User: The target is a DUF1488 domain-containing protein from the Rhizobium/Agrobacterium group.

Target sequence: MTVSFPNAARSYDETKQRIRFLGHDGMFEVKFFLNIEALGLDRPVRDLSEADYLKAFDAMRAKILKVAERLYKSRGGNAVNLESSDF

Starting binder: HNESPEEREERRERENKILLWNLKYRKKEAEKQLEKGGAGFTIERLESGLDAHRKFLAALEASGKATPEVIKVLKEVIVLIEKIIAVKKQ

In silico complex, binder last:
């Protein structure tokens, strides 16, 4: 079973301080949530905007998707959380 | 802060386009899985996914905000999942 990421869309959830993105295992959607601390930004949270987080996500996308695939293979399920410790 | 009516409509249009794209992708994947007789998935996984798609369809129809194209493709995905389950149970 493998997950693919054919759509690059992602969204920031300010309440939960994470970025949501989607993958597909065949015809089934798999939700991924990246805690923003995994982006490794050094600035104080009050100085960071949604645009900053999404820009950081896009810059790190290849690594994020590789980790997401690895975690999906080991954990399964329809929702996978990525934390800074996974990097 | 307050999104203008125009900005809200533009965001909704973008969200619908993304949803339609993802549903068309799922349709293609379901067609491939049907050709393989559902070998990649258990009946339990397929039935769980079918239930989730049916609930999503009901929510979209209740909201009245989904485009006819989104509704059409979602129904096609549901039919494909039903067919895959039927093939696996024979």
């Amino acid at each position: 079973m493998t997950v693919s990421f054919p759509n690059a869309a992602r969204s920031y959830d300010e309440t939960k301080q994470r970025i949501r993105f989607l993958g597909h295992d065949g015809m089934f959607e798999v939700k991924f949530f990246l805690n923003i601390e995994a982006l490794g930004l050094d600035r104080p949270v009050r100085d960071l905007s949604e645009a900053d987080y999404l820009k950081a996500f896009d810059a790190m996308r290849a690594k994020i998707l590789k980790v997401a695939e690895r975690l999906y293979k080991s954990r399964g399920g329809n929702a996978v959380n990525l934390e800074s410790s996974d990097f | 802060h307050n999104e203008s009516p125009e900005e809200r409509e533009e965001r909704r249009e973008r969200e619908n386009k993304i949803l339609l794209w993802n549903l068309k992708y799922r349709k293609k994947e379901a067609e491939k899985q049907l050709e393989k007789g559902g070998a990649g998935f258990t009946i339990e996984r397929l039935e769980s996914g079918l239930d989730a798609h049916r609930k999503f369809l009901a929510a979209l129809e209740a909201s009245g905000k989904a485009t006819p194209e989104v509704i059409k493709v979602l129904k096609e995905v549901i039919v494909l999942i039903e067919k895959i389950i039927a093939v696996k149970k024979q």

All structures and binding effects here come from computation rather than measurement.

What happens with isoleucine in place of the binder's Tyr25?

Model: The design ranks far worse. On helix 1, Tyr25 hydrogen-bonds to the target's Ser4 and rests against its Pro6 and His24. Isoleucine has neither ring nor hydroxyl, which may be why no reliable binding arrangement emerges.

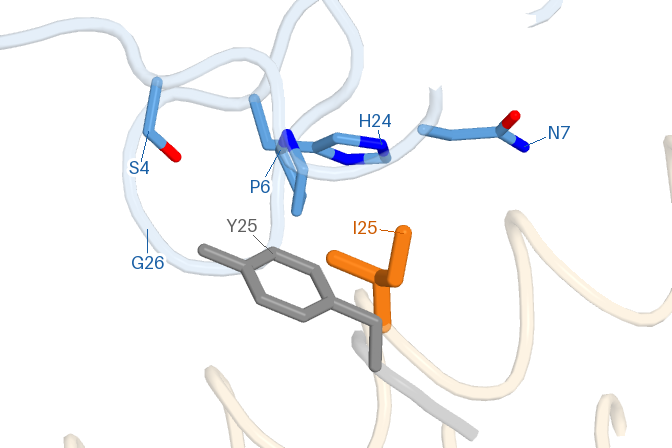
Isoleucine (orange) replaces binder Tyr25 (gray), with target residues including Ser4, Pro6 and His24 in blue. Only one of the repeated predictions is pictured each time, with dashes for its possible hydrogen bonds; the text follows the consensus of the predictions, so the two can differ.

User: And glutamate in place of Tyr25?

Model: Predicted affinity is about the same, and the starting design remains the baseline. The binder sits differently, with Glu25 just grazing the target's Asn78, so the tie does not show that glutamate can do tyrosine's job.

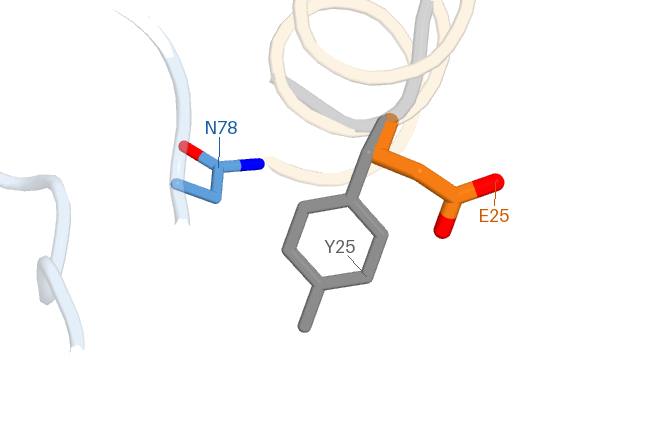
Glutamate replaces Tyr25 near target Asn78, with the old binder overlaid on the new pose.

User: What about leucine in place of Tyr25?

Model: It ranks worse, and the binder's placement is uncertain. Hydrophobicity alone seems unable to reproduce tyrosine's contacts.

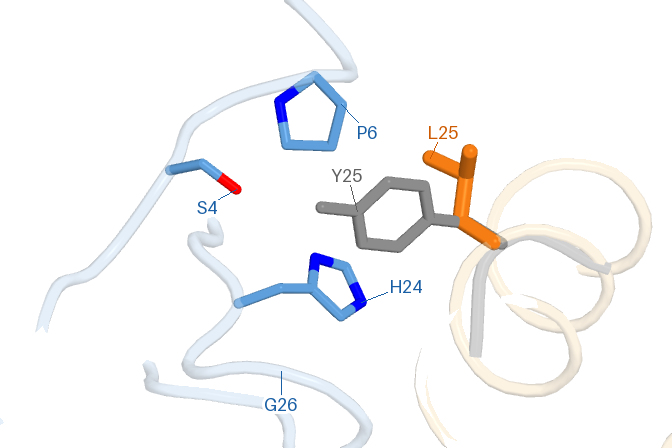
Leucine replaces Tyr25, overlaid on the earlier pose beside target Ser4, Pro6 and His24.

User: What does leucine in place of Ile18 do?

Model: The modelled interface improves, making this the baseline. Both side chains lie against the target's Ala9, so the contacts don't explain the gain. Leucine's greater helix preference may help helix 1.

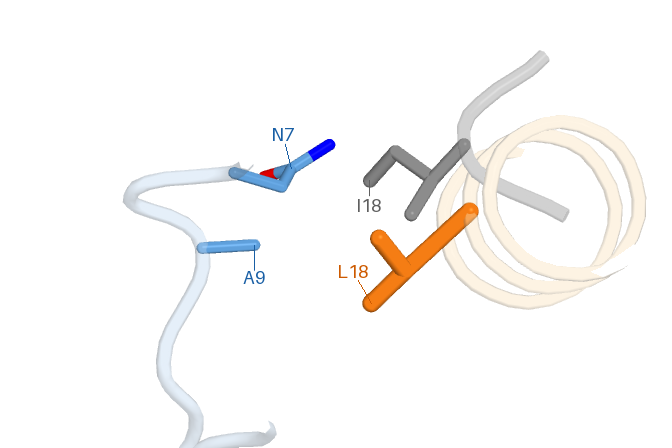
Leucine replaces Ile18 near target Asn7 and Ala9.

User: How about isoleucine in place of Arg26 and alanine in place of Glu35?

Model: Predicted affinity is higher, and both helix 1 mutations carry forward. Position 26 gives up a salt bridge to the target's Glu29 but still touches its Met27, while binder Asn22 gains hydrogen bonds to target His24 and Glu29. Position 35 has no lasting target contact either way. Neither mutation can be credited alone.

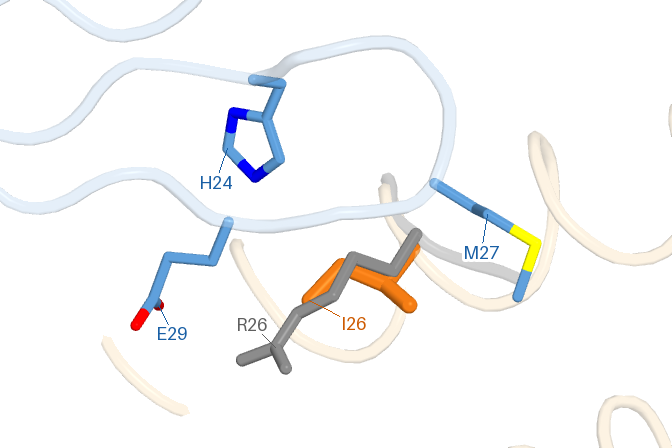
Isoleucine replaces Arg26 near target His24, Met27 and Glu29.

User: And aspartate in place of the binder's own Glu29?

Model: The modelled interface deteriorates sharply. The shorter side chain on helix 1 still meets target Gly26 and Met27, and even adds a hydrogen bond to the Met27 backbone. The contacts leave this loss unexplained.

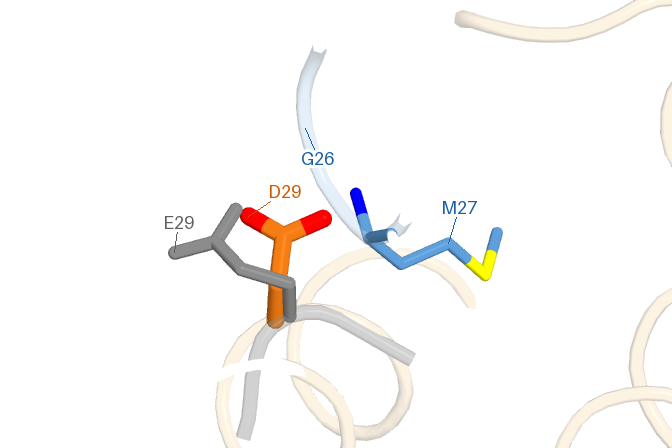
Aspartate replaces binder Glu29 beside target Gly26 and Met27.

User: What about aspartate in place of Arg45 with leucine in place of Ile81?

Model: That ranks far worse. In the baseline, Arg45 on helix 2 forms a salt bridge with target Asp25, lies against Phe28 and hydrogen-bonds to Tyr72. Aspartate only brushes Phe28 and may repel Asp25. Position 81, on helix 3, keeps its contact with target Met27, so the charge reversal is the likelier cause.

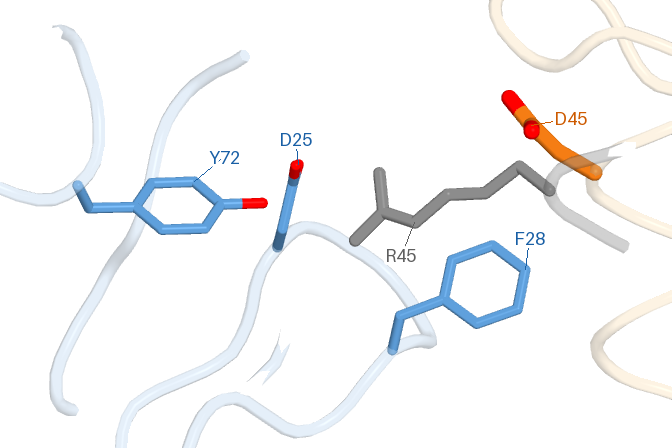
Aspartate replaces Arg45 near target Asp25, Phe28 and Tyr72.

User: And leucine in place of Arg45, alone?

Model: Predicted affinity is much lower. Leucine still meets target Phe28, and binder Ile26 picks up target His24, but the polar links to Asp25 and Tyr72 vanish. Nonpolar contact apparently cannot make up for them.

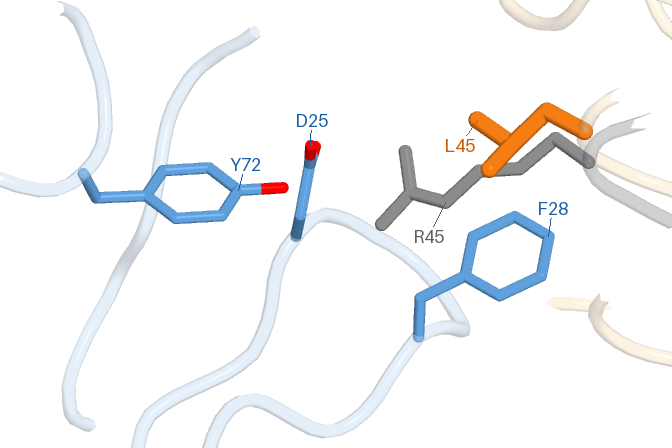
Leucine replaces Arg45 near target Asp25, Phe28 and Tyr72.

User: What comes of phenylalanine in place of Leu18, glycine in place of Ala30 and glutamate in place of Leu46?

Model: The design ranks much worse. Phe18 reaches target Asn7 and Leu22 as well as Ala9, but the binder's hold on target Met27 loosens: Gly30 scarcely reaches it, and Glu46 on helix 2 and Ile84 on helix 3 lose it. Uncovering that methionine may be costly, though the mutations aren't separated.

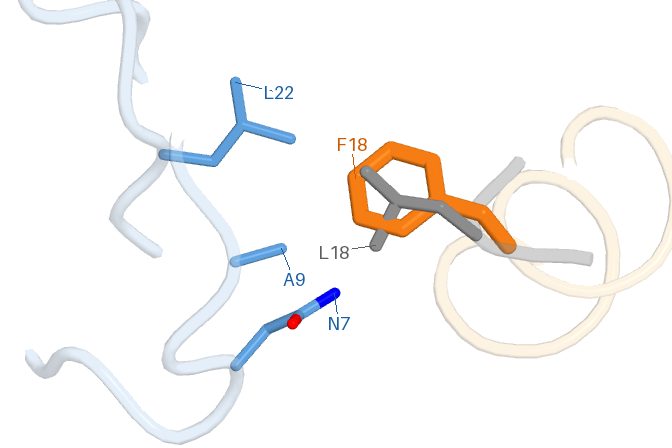
Phenylalanine replaces Leu18 near target Asn7, Ala9 and Leu22.

User: How about tyrosine in place of Trp21 and phenylalanine in place of Tyr25?

Model: The modelled interface deteriorates greatly. Trp21, on helix 1, covers target Pro6 and Asn7; tyrosine keeps Asn7 and hydrogen-bonds to the Pro6 backbone. Phe25 retains target Pro6 and His24, while binder Asn22 trades its hydrogen bonds with target His24 and Glu29 for Asn7. That shift or the smaller ring at 21 could contribute.

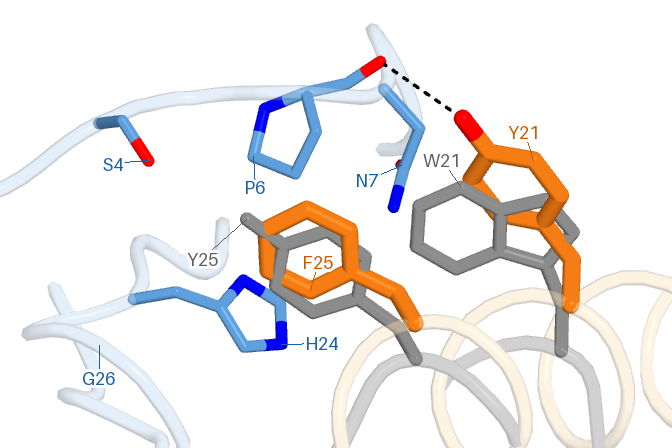
Tyrosine replaces Trp21 and phenylalanine replaces Tyr25 near target Pro6, Asn7 and His24.

User: What about methionine in place of Leu18, with valine in place of both Arg45 and Gly49?

Model: This ranks far worse, with no dependable placement on the target. In the baseline, Leu18 meets target Ala9 and Gly49, on helix 2, skims target Phe28. Losing arginine's polar contacts or crowding Phe28 might be responsible.

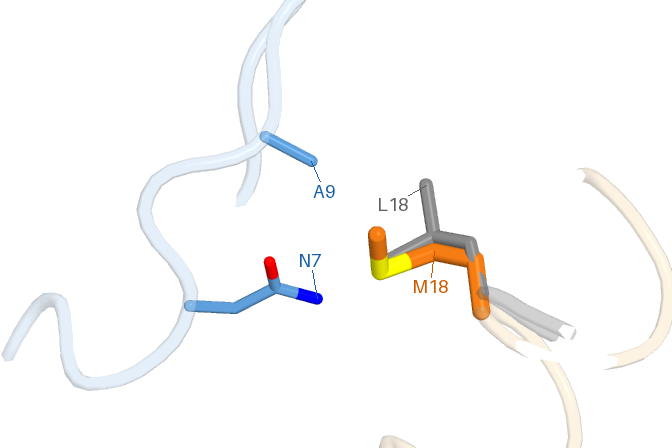
Methionine replaces Leu18, shown with target Asn7 and Ala9.

User: And methionine in place of Phe41?

Model: It ranks better and becomes the baseline. This loop position keeps target Met27 and Phe28 but leaves Asp25, while binder Ile26 gains contact with target His24. A flexible side chain may fit this hydrophobic patch more easily than a rigid ring.

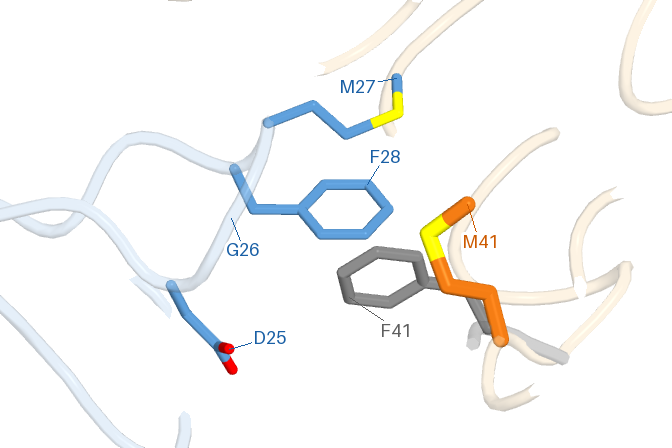
Methionine replaces Phe41 near target Asp25, Met27 and Phe28.

User: What do isoleucine in place of Met41 and phenylalanine in place of Arg45 do?

Model: Together they give far lower predicted affinity. Both still touch target Phe28, but position 41 loses target Met27, and position 45 loses target Asp25 and Tyr72. Binder Leu46 also parts from Phe28. Either mutation could be to blame.

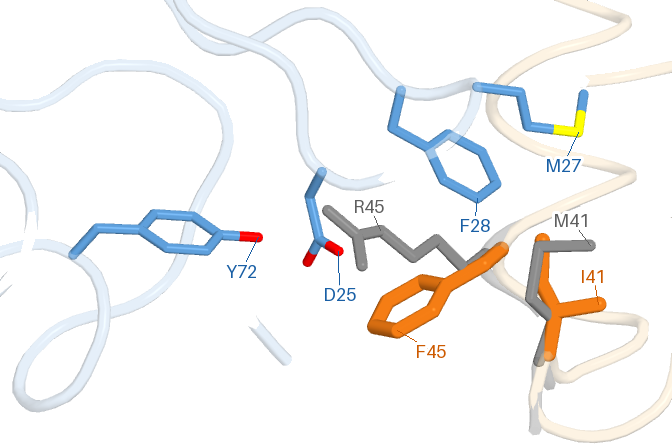
Isoleucine replaces Met41 and phenylalanine replaces Arg45 near target Asp25, Met27, Phe28 and Tyr72.

User: What about arginine back in place of Ile26?

Model: The modelled interface deteriorates severely. Arginine regains the salt bridge to target Glu29 but loses His24. Binder Gln33 and Leu46 also come away from target Met27, and Leu46 from Phe28. The lost packing may outweigh the charge pair.

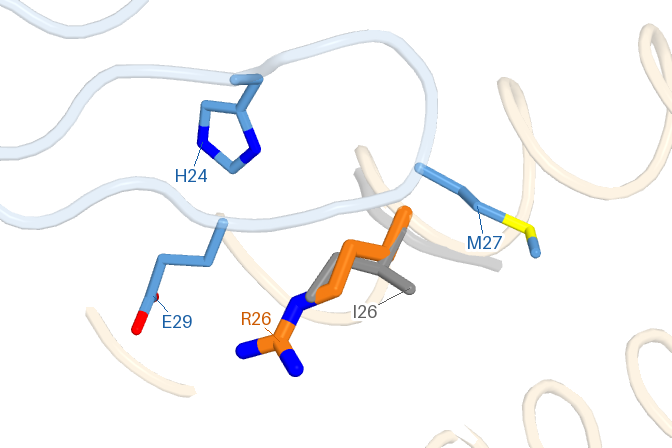
Arginine replaces Ile26 near target His24, Met27 and Glu29.

User: And isoleucine in place of Tyr25 on this baseline?

Model: Again it ranks far worse. This time isoleucine touches target Pro6 and His24 just as tyrosine does, so the contacts offer no explanation. A flat ring may simply fit them better.

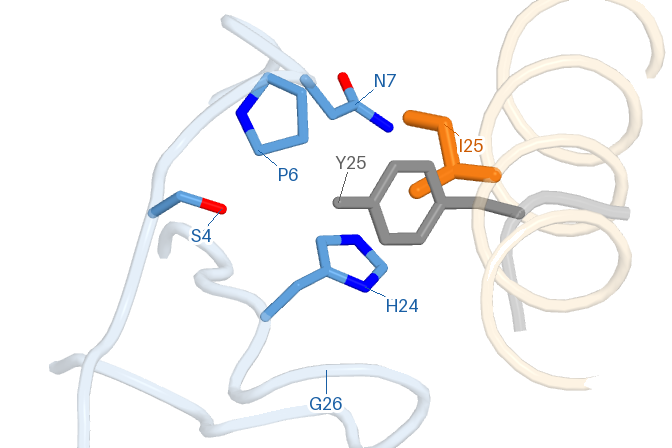
Isoleucine replaces Tyr25 near target Ser4, Pro6 and His24.

User: How about methionine in place of Leu18 and arginine in place of Tyr25?

Model: Predicted affinity is far lower. No trustworthy complex emerges, so the fate of the contacts with target Ala9, Pro6 and His24 is unclear. Losing the tyrosine is a plausible cause, but methionine may contribute.

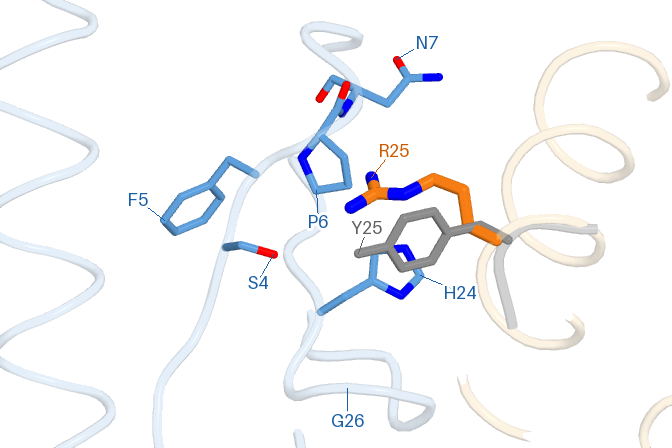
Arginine replaces Tyr25, overlaid on the earlier pose beside target Ser4, Pro6 and His24.

User: What happens with arginine in place of Ile26, valine in place of Ser48 and tyrosine in place of His53?

Model: The modelled interface improves, and all three enter the baseline. On helix 2, where His53 has no lasting target contact, Tyr53 hydrogen-bonds to the target's Met27 backbone and leans on its Phe28. Position 48 stays off the interface. Arg26 keeps target His24 and Met27, adding a hydrogen bond to His24, contact with Phe28 and the Glu29 salt bridge.

Elsewhere, binder Asn22 gains a hydrogen bond to target Asn7, while Arg45 loses target Tyr72 and Leu46 leaves the Met27–Phe28 patch. Since Arg26 alone ranks far worse, its companions seem to make the difference, most plausibly Tyr53.

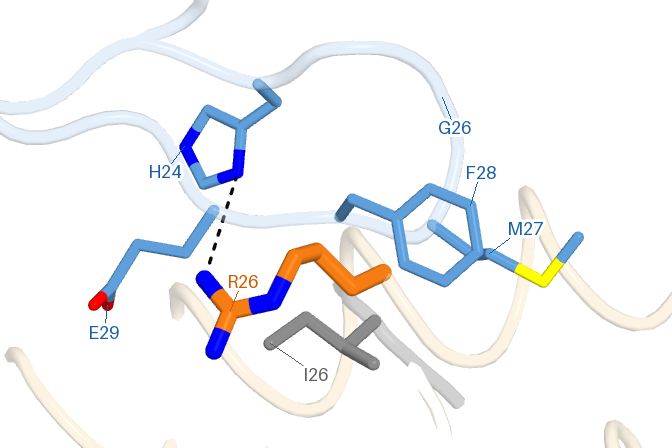
Arginine replaces Ile26 near target His24, Met27, Phe28 and Glu29.

User: And isoleucine in place of Leu18 with serine in place of Trp21?

Model: The design ranks much worse. Position 18 still meets target Ala9, but serine loses target Pro6 and hardly reaches Asn7. Removing the broad ring probably hurts, and isoleucine already ranks below leucine at 18.

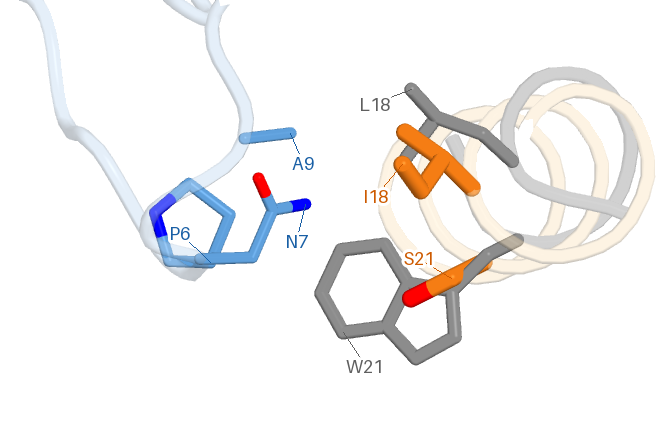
Isoleucine replaces Leu18 and serine replaces Trp21 near target Pro6, Asn7 and Ala9.

User: Which design is best overall?

Model: The one carrying Leu18, Ala35, Met41, Val48 and Tyr53, with Arg26 restored. It ranks far better than the start, and its interface is confidently predicted.

Final binder: HNESPEEREERRERENKLLLWNLKYRKKEAEKQLAKGGAGMTIERLEVGLDAYRKFLAALEASGKATPEVIKVLKEVIVLIEKIIAVKKQ

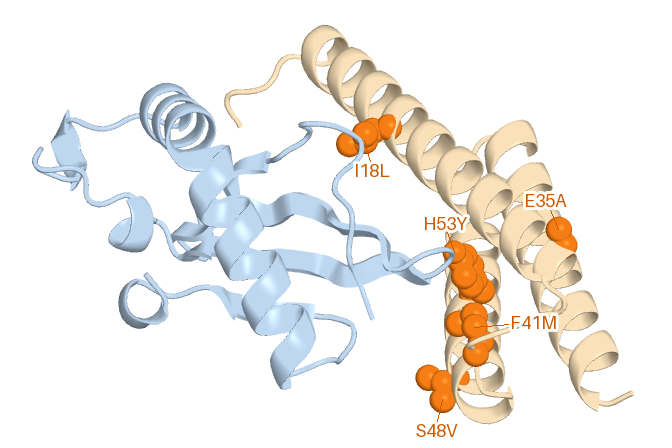
The final complex has the target in pale blue, the binder in pale orange and side chains that differ from the start as orange spheres.

User: What does this target want from a binder?

Model: The predictions favor enclosing the target's Met27 and Phe28. The binder does this with flexible Met41, small Ala30, nonpolar Ile84 and aromatic Tyr53, helped by its Glu29, Gln33 and Arg45. Along helix 1, they favor Leu18 against target Ala9, the broad rings of Trp21 and Tyr25 over target Pro6, Asn7 and His24, and Asn22 for hydrogen bonding. Arg26 pairs with target Glu29, but outranks isoleucine only alongside Val48 and Tyr53.

They argue against aliphatic residues at binder position 25, shortening its Glu29 and replacing Arg45. On the less direct evidence of combined mutations, they also disfavor shrinking Trp21 or stripping the packing from around the target's Met27.